The surface that the binder covers has two parts: a helical face built from near both ends of the target's chain, and a C-terminal tail that extends as a strand. The target is an archaeal ArnR1-like winged helix-turn-helix domain-containing protein, possibly a single domain of it, and the binder is a 94-residue minibinder made of strands and loops. All structures and binding effects described here come from computation, and none has been measured.

Target sequence: MDWNLISLITSSKIRFKVLTRLNKSKFTPTELSKELEIHISAISRTLSELTEKELINCLTDKRTKFKYYGISEKGKEILKKINEETKVNSD

Starting binder: QVLAEFSLSKAKEFAIVQLKKGRIILFFREGNKVRIQAFEYKDGDDDDTSNETSTDVVVDADNSTVAVTAGDRTYIIDLSLDKNDDIRIKVRRQ

In the starting model, the binder's second strand pairs with the tail, the backbone of I16 and Q18 hydrogen-bonding to that of target E85, K87 and N89. Binder F14, L26, F28, F39 and Y41 lie along the helical face, over the stretch from target W3 to K13, while binder R73, Y75 and R93 surround the target's terminal D91. Each variant is made from, and compared with, the best design so far, called the template. Every swap is in the binder.

The first variant carries K12→R, at a loop lysine that forms a salt bridge with target E85 and sits near the like charge of target K87. Predicted stability is essentially unchanged, and the template stays. Arginine keeps both the attraction and the unfavorable neighbor, which probably explains the tie.

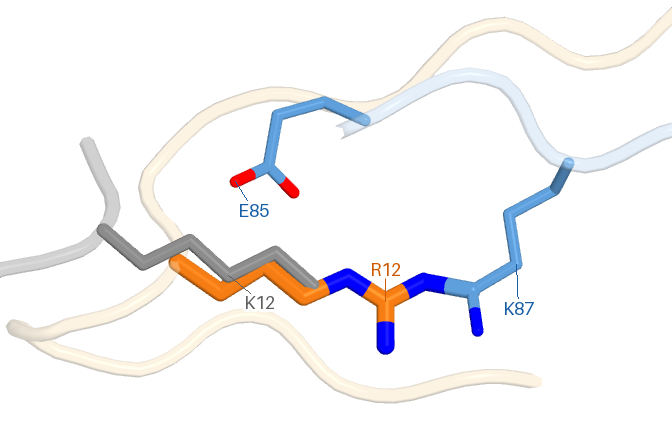
K12→R beside target E85 and K87, with the old side chain gray, the new one orange and target residues blue. Only one of the repeated predictions is pictured each time, with dashes for its possible hydrogen bonds; some don't hold up in repeat predictions, and the text doesn't count them.

A15→K, Y41→R and D47→Y come together. Y41, on strand 4, hydrogen-bonds to the backbone of target T10 and rests against T10 through K13; A15 and D47 only graze target E85 and I14, respectively. The combination is predicted to destabilize the complex and is dropped. No reliable binding arrangement emerges, so the loss of the tyrosine's fit is only a candidate explanation.

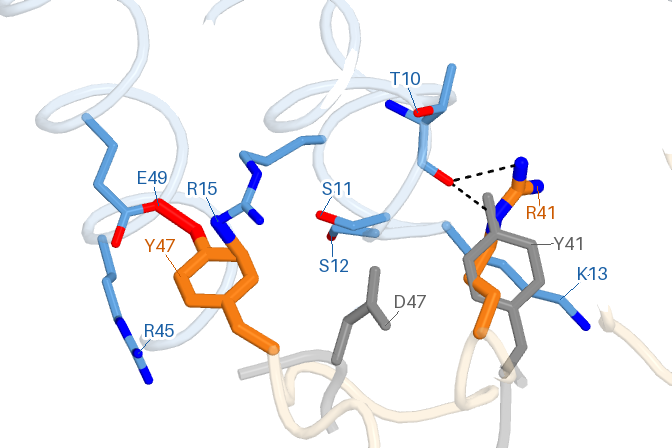
Y41→R and D47→Y with target T10 through K13, R15, R45 and E49.

A11→G and S50→N alter loops, where A11 has no lasting contact with the target and S50 brushes target S11. The prediction hardly moves, and neither swap is kept. Neither new residue engages the target steadily, suggesting that these positions are peripheral.

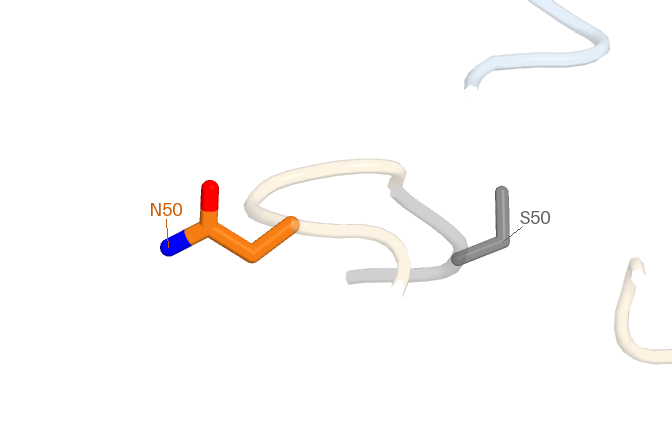
S50→N, with the old binder laid onto the new pose and no target residue near enough to draw.

Another variant combines E13→P, Y41→F and D47→E. Loop residue E13 leans on target W3, Y41 bonds to the backbone of target T10, and D47 skims target I14. A large predicted loss follows, and the binder can no longer be placed with confidence. Phenylalanine lacks tyrosine's hydrogen-bonding hydroxyl, a plausible cost, but its effect cannot be separated from the others.

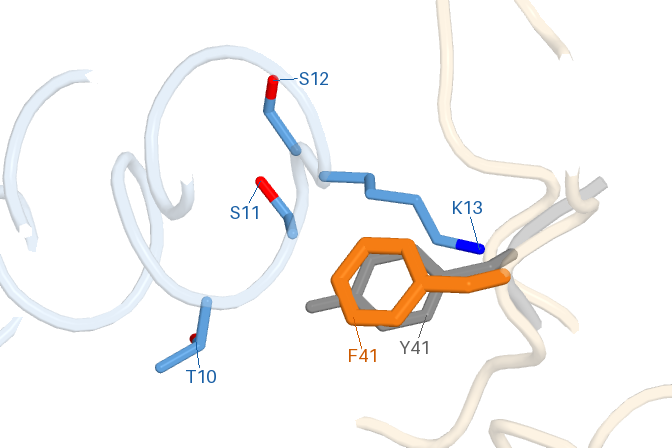
Y41→F next to target T10, S11, S12 and K13.

F14→Y, K42→Y and D46→Y introduce tyrosines. F14, on strand 2, nestles among target W3, I6, K81 and E85, whereas loop residues K42 and D46 just reach target K13 and I14. This set is predicted to destabilize the complex severely, leaving its geometry uncertain. A hydroxyl may be awkward in the close surroundings of position 14, though the loop swaps could also contribute.

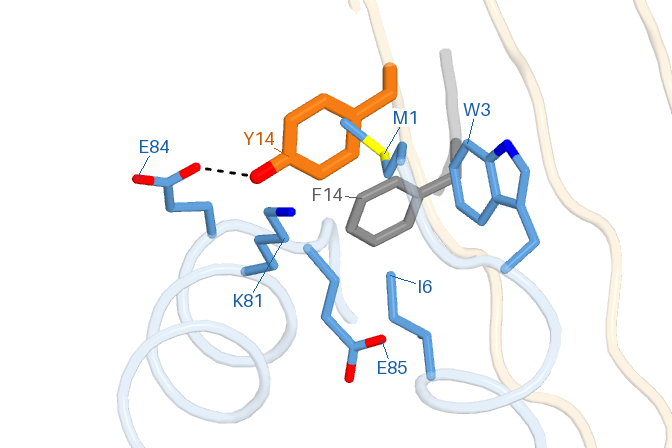
F14→Y among target M1, W3, I6, K81, E84 and E85.

A4→L is next joined with K12→R and E13→P. A4, on strand 1, scarcely reaches target N89, while K12 pairs with target E85 and E13 touches target W3. The result is a predicted gain, and this variant becomes the template. L4 lies against target N89, R12 keeps the salt bridge without the close approach to target K87, and P13 has no steady partner. Binder F14 also picks up target M1, and binder L26 and R35 reach target W3, although Y75 loses its bond to target D91. Since K12→R alone is neutral, leucine's added surface or proline's stiffening of the loop may be responsible.

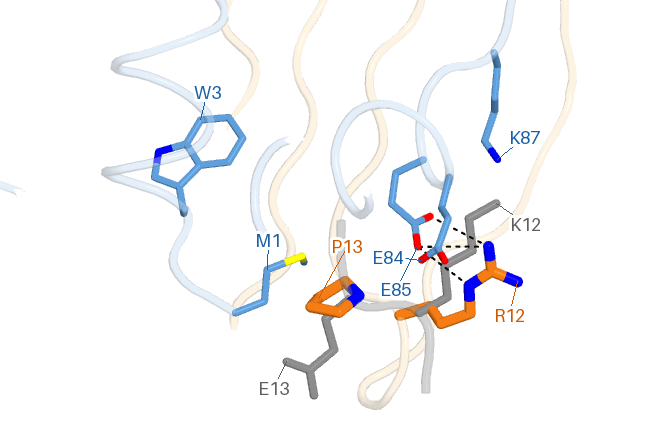
K12→R and E13→P with target M1, W3, E84, E85 and K87.

On this template, K20→E, R35→M and D47→M are tried. K20 on strand 2 contacts target D91, R35 on strand 4 contacts target W3, and D47 now hydrogen-bonds to target S12 and the backbone of K13 and I14. The variant is set aside with a predicted loss. M35 lets go of the tryptophan, and E20 and M47 make only glancing contacts. Repulsion between E20 and target D91 may add to the cost.

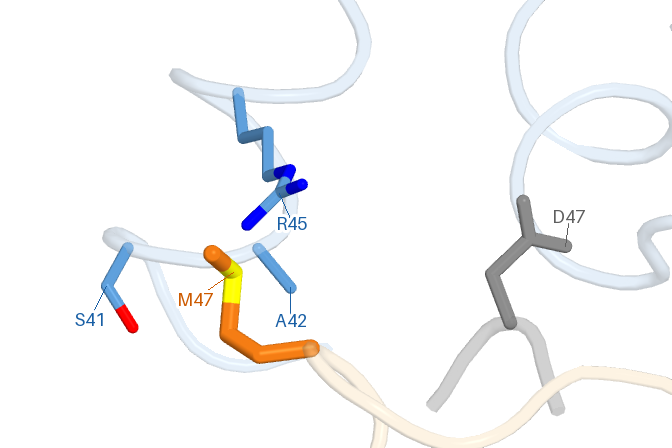
D47→M near target S41, A42 and R45, with the old binder laid onto the new pose.

F14→N, F28→Y and D47→E replace a ring touching target M1 and I6, a strand 3 ring touching target W3, and the aspartate bonded to target S12. Together they are predicted to destabilize the complex greatly. No dependable structure shows the new contacts, but making both phenylalanine sites more polar probably suits this hydrophobic patch poorly.

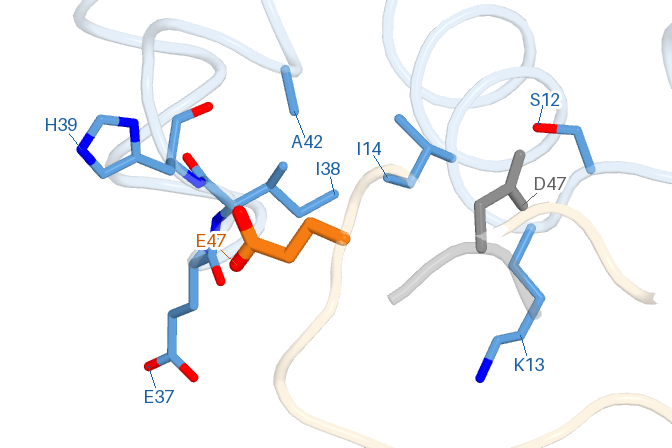
D47→E with target S12, K13, I14 and nearby residues, the variant laid onto the earlier design's pose.

F28→H changes only the ring that rests on target W3. The predicted loss is large, and the binder's placement becomes uncertain. Histidine is aromatic but smaller and more polar, so the position seems to need hydrophobic bulk, whether for covering the tryptophan or for supporting the binder's own sheet.

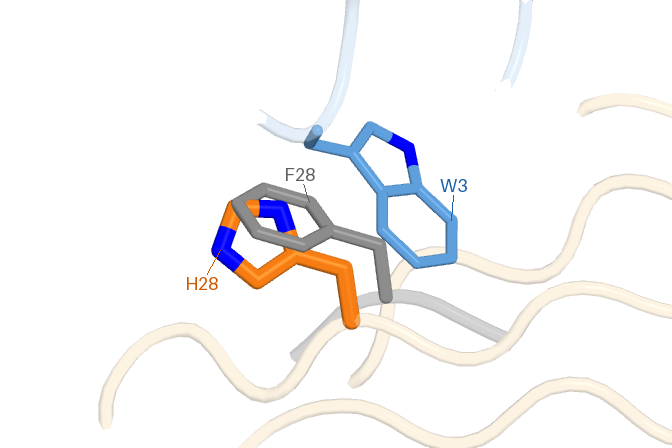
F28→H beside target W3.

In L3→M, F14→Y and F28→I, the same phenylalanines over target M1, W3 and I6 change along with L3, whose strand 1 backbone bonds to target N89. The swaps are predicted to destabilize the complex. M3 still touches N89 but loses the bond, and both Y14 and I28 contact target W3, with Y14 leaving M1 and I6. Touching the tryptophan is apparently not enough, though no single swap can be blamed.

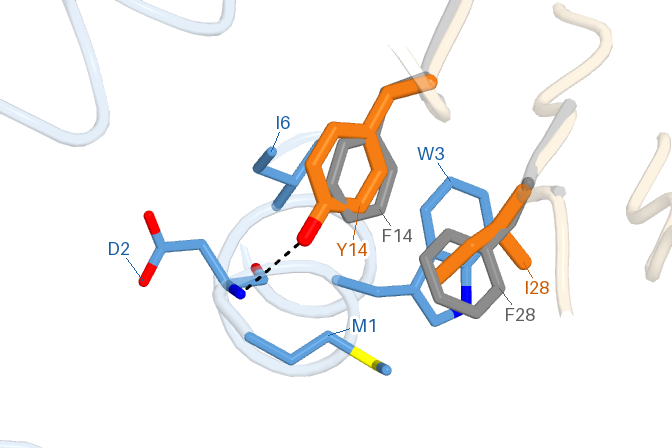
F14→Y and F28→I with target M1, D2, W3 and I6.

F6→D and I16→Y act along the tail. F6, on strand 1, lies against target K87; I16 touches target I82 and T86 while its backbone pairs with E85 and K87. A large predicted loss results, with no trustworthy model of the complex. Aspartate removes a nonpolar surface and favors strands poorly, and tyrosine may be too bulky for the paired strands to stay together.

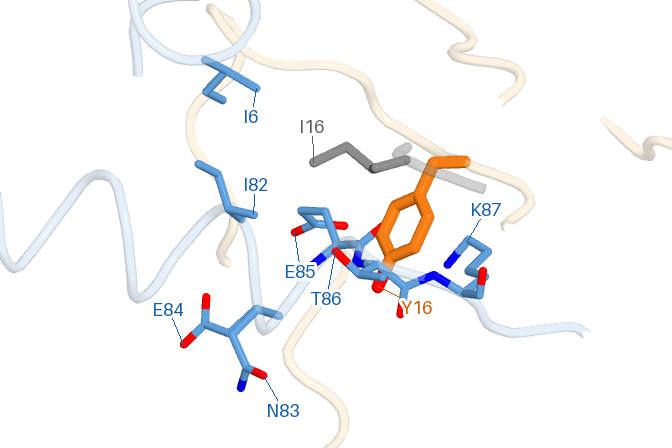
I16→Y with target I6 and I82 through K87, the variant laid onto the earlier design's pose.

K20→L and D47→S replace the lysine beside target D91 and the aspartate bonded to target S12 through I14. Predicted stability stays level, so the template is retained. L20 contacts target S90 and D91, binder Q37 gains target W3, and S47 has no lasting contact. The aspartate's hydrogen bonds therefore appear dispensable, unless the new packing offsets their removal.

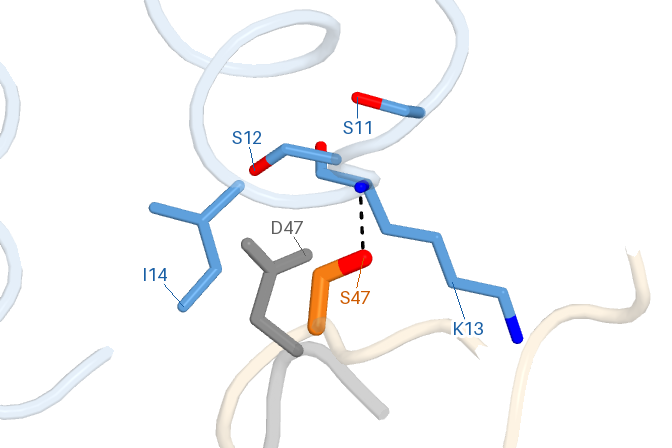
D47→S near target S11, S12, K13 and I14.

L26→F enlarges a strand 3 residue that sits on target W3 and S7. On its own, it is predicted to destabilize the complex. The ring contacts target W3 and I6 instead, while binder I16 loses target T86 and binder D47 loses its bond to target S12. The extra bulk probably shifts the sheet against the helix.

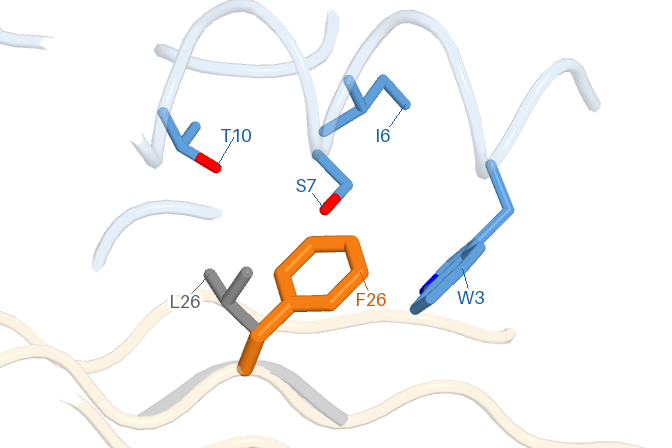
L26→F against target W3, I6, S7 and T10.

R12→L and L26→G remove the arginine paired with target E85 and the leucine over target W3 and S7. Here the predicted loss is large, and no clear binding mode remains. Glycine would be expected to leave a gap and loosen the strand, though the missing salt bridge may matter too.

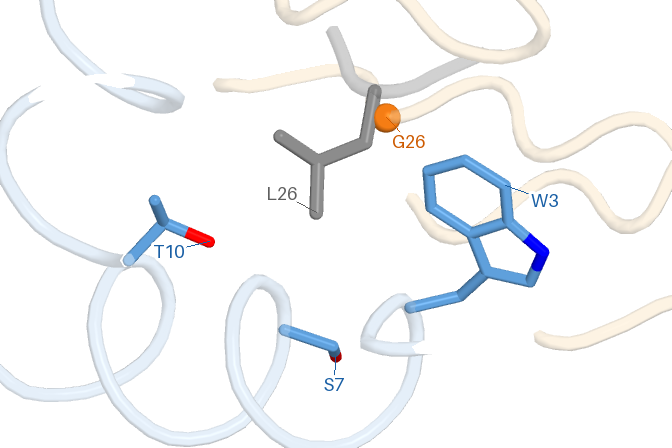
L26→G with target W3, S7 and T10.

I24→K and E40→M fall on strands 3 and 4, at residues with no steady hold on the target. The pair is predicted to stabilize the complex greatly, and both swaps enter the template. K24 only grazes target T10 and F16, and M40 makes no lasting contact. Elsewhere, binder I16 and L26 gain target T10 and binder N51 bonds to the backbone of target S11, while D47 loses its bond to target S12. The new side chains' contacts do not explain so large a gain; a change in how the sheet sits is one possibility.

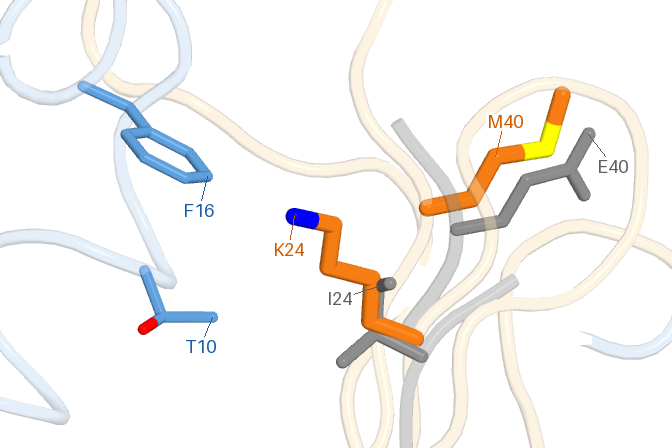
I24→K and E40→M with target T10 and F16.

L3→R, F28→D and Y41→E place charges where L3 meets target N89 and D91, F28 meets target W3, and Y41 meets target T10 through K13. The variant incurs a large predicted loss and cannot be positioned reliably. A carboxylate against the tryptophan is a likely contributor, given the result with histidine there, but any of the swaps could share the cost.

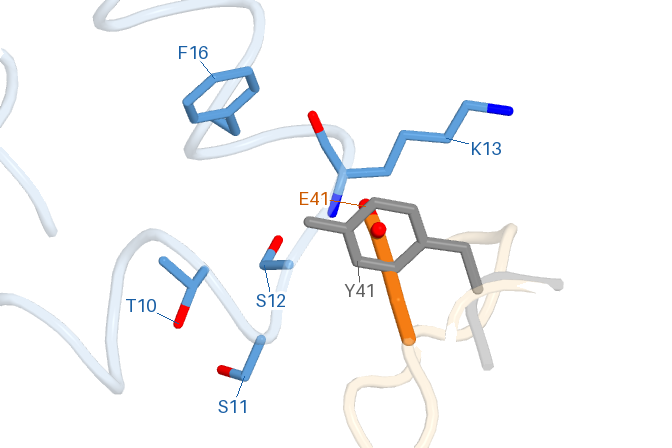
Y41→E beside target T10 through K13 and F16.

S50→N returns alone, at a loop serine that now has no steady target contact. The prediction shows neither gain nor loss, and serine stays. Asparagine is equally unengaged, consistent with a position outside the working interface.

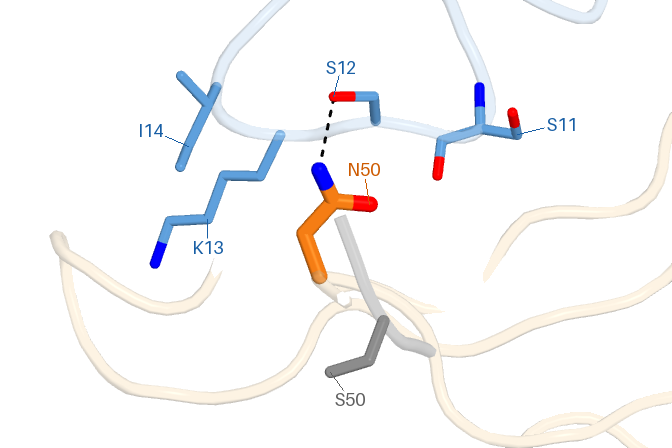
S50→N near target S11, S12, K13 and I14.

L19→F changes a strand 2 leucine that only brushes target N89. This swap is predicted to stabilize the complex and is carried forward. The ring lies against target N89 and D91, the backbone of binder K20 pairs with that of target D91, and binder R23 bonds to the same residue's backbone. Some contacts go, including that of binder Q18 with target V88, but the broader side chain appears to help extend strand pairing to the end of the tail.

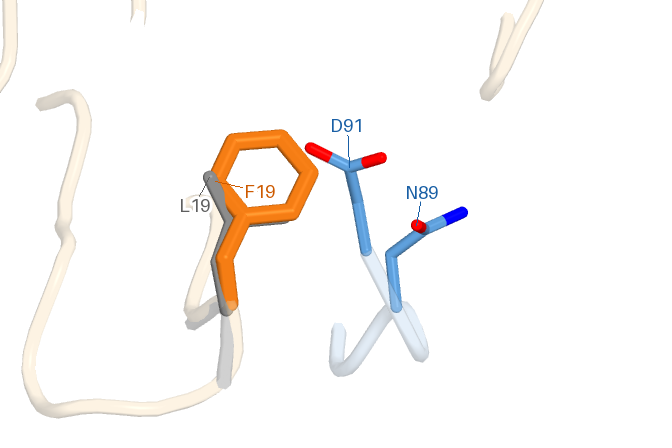
L19→F with target N89 and D91.

R23→Y, Q37→H and N51→T span strands 3 to 5. R23 bonds to the backbone of target D91, Q37 bonds to target S7, and N51 lightly touches target S11. A predicted loss leaves the template in place. Y23 disengages, H37 rests on target W3 instead, and T51 settles against target S11, while binder L26 loses target T10. The new packing seemingly fails to repay the lost hydrogen bonds.

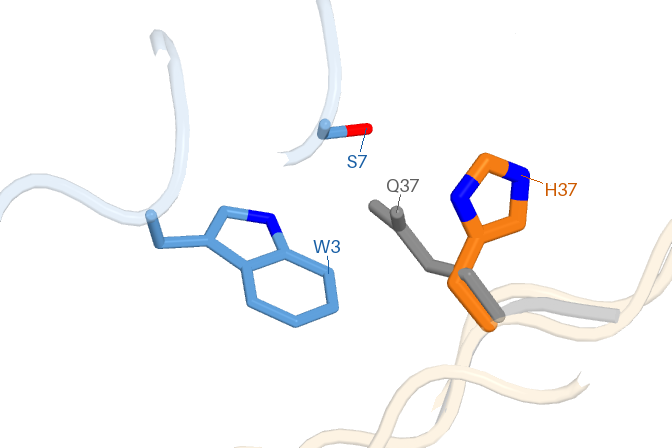
Q37→H with target W3 and S7.

The best design overall is thus the template completed by L19→F, which also carries A4→L, K12→R, E13→P, I24→K and E40→M. It shows a large predicted gain over the starting binder, and its interface is modelled with confidence.

Final binder: QVLLEFSLSKARPFAIVQFKKGRKILFFREGNKVRIQAFMYKDGDDDDTSNETSTDVVVDADNSTVAVTAGDRTYIIDLSLDKNDDIRIKVRRQ

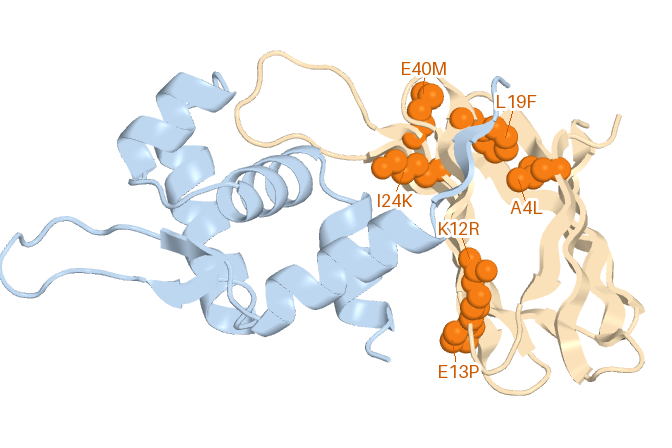
The whole final complex, with the target pale blue, the binder pale orange and side chains that differ from the start as orange spheres.

The predictions favor a binder that pairs with the target's tail while covering its helical face. Along the tail, this means backbone pairing through binder I16, Q18 and K20, flanked by nonpolar L4 and F6 and an aromatic ring at position 19. Binder R23, R73, Y75 and R93 offer positive charge or hydrogen bonds to target D91, and either lysine or arginine at position 12 serves target E85. On the helical face, the predictions favor phenylalanine at binder positions 14 and 28 over target W3 and I6, a medium-sized leucine at 26, and hydrogen-bonding Q37 and Y41 toward target S7 and T10. Binder K24 and M40 are worth keeping as a pair despite their scant contact.

The changes to avoid are polarity at position 28 and added bulk at 26, each a predicted loss in isolation. Evidence from combined swaps also argues, less firmly, against polar residues at 14, glycine at 26, a large ring at 16, an acid at 6 or 20, and replacing Y41. Binder loop positions 11 and 50, and perhaps 47, appear to leave more freedom.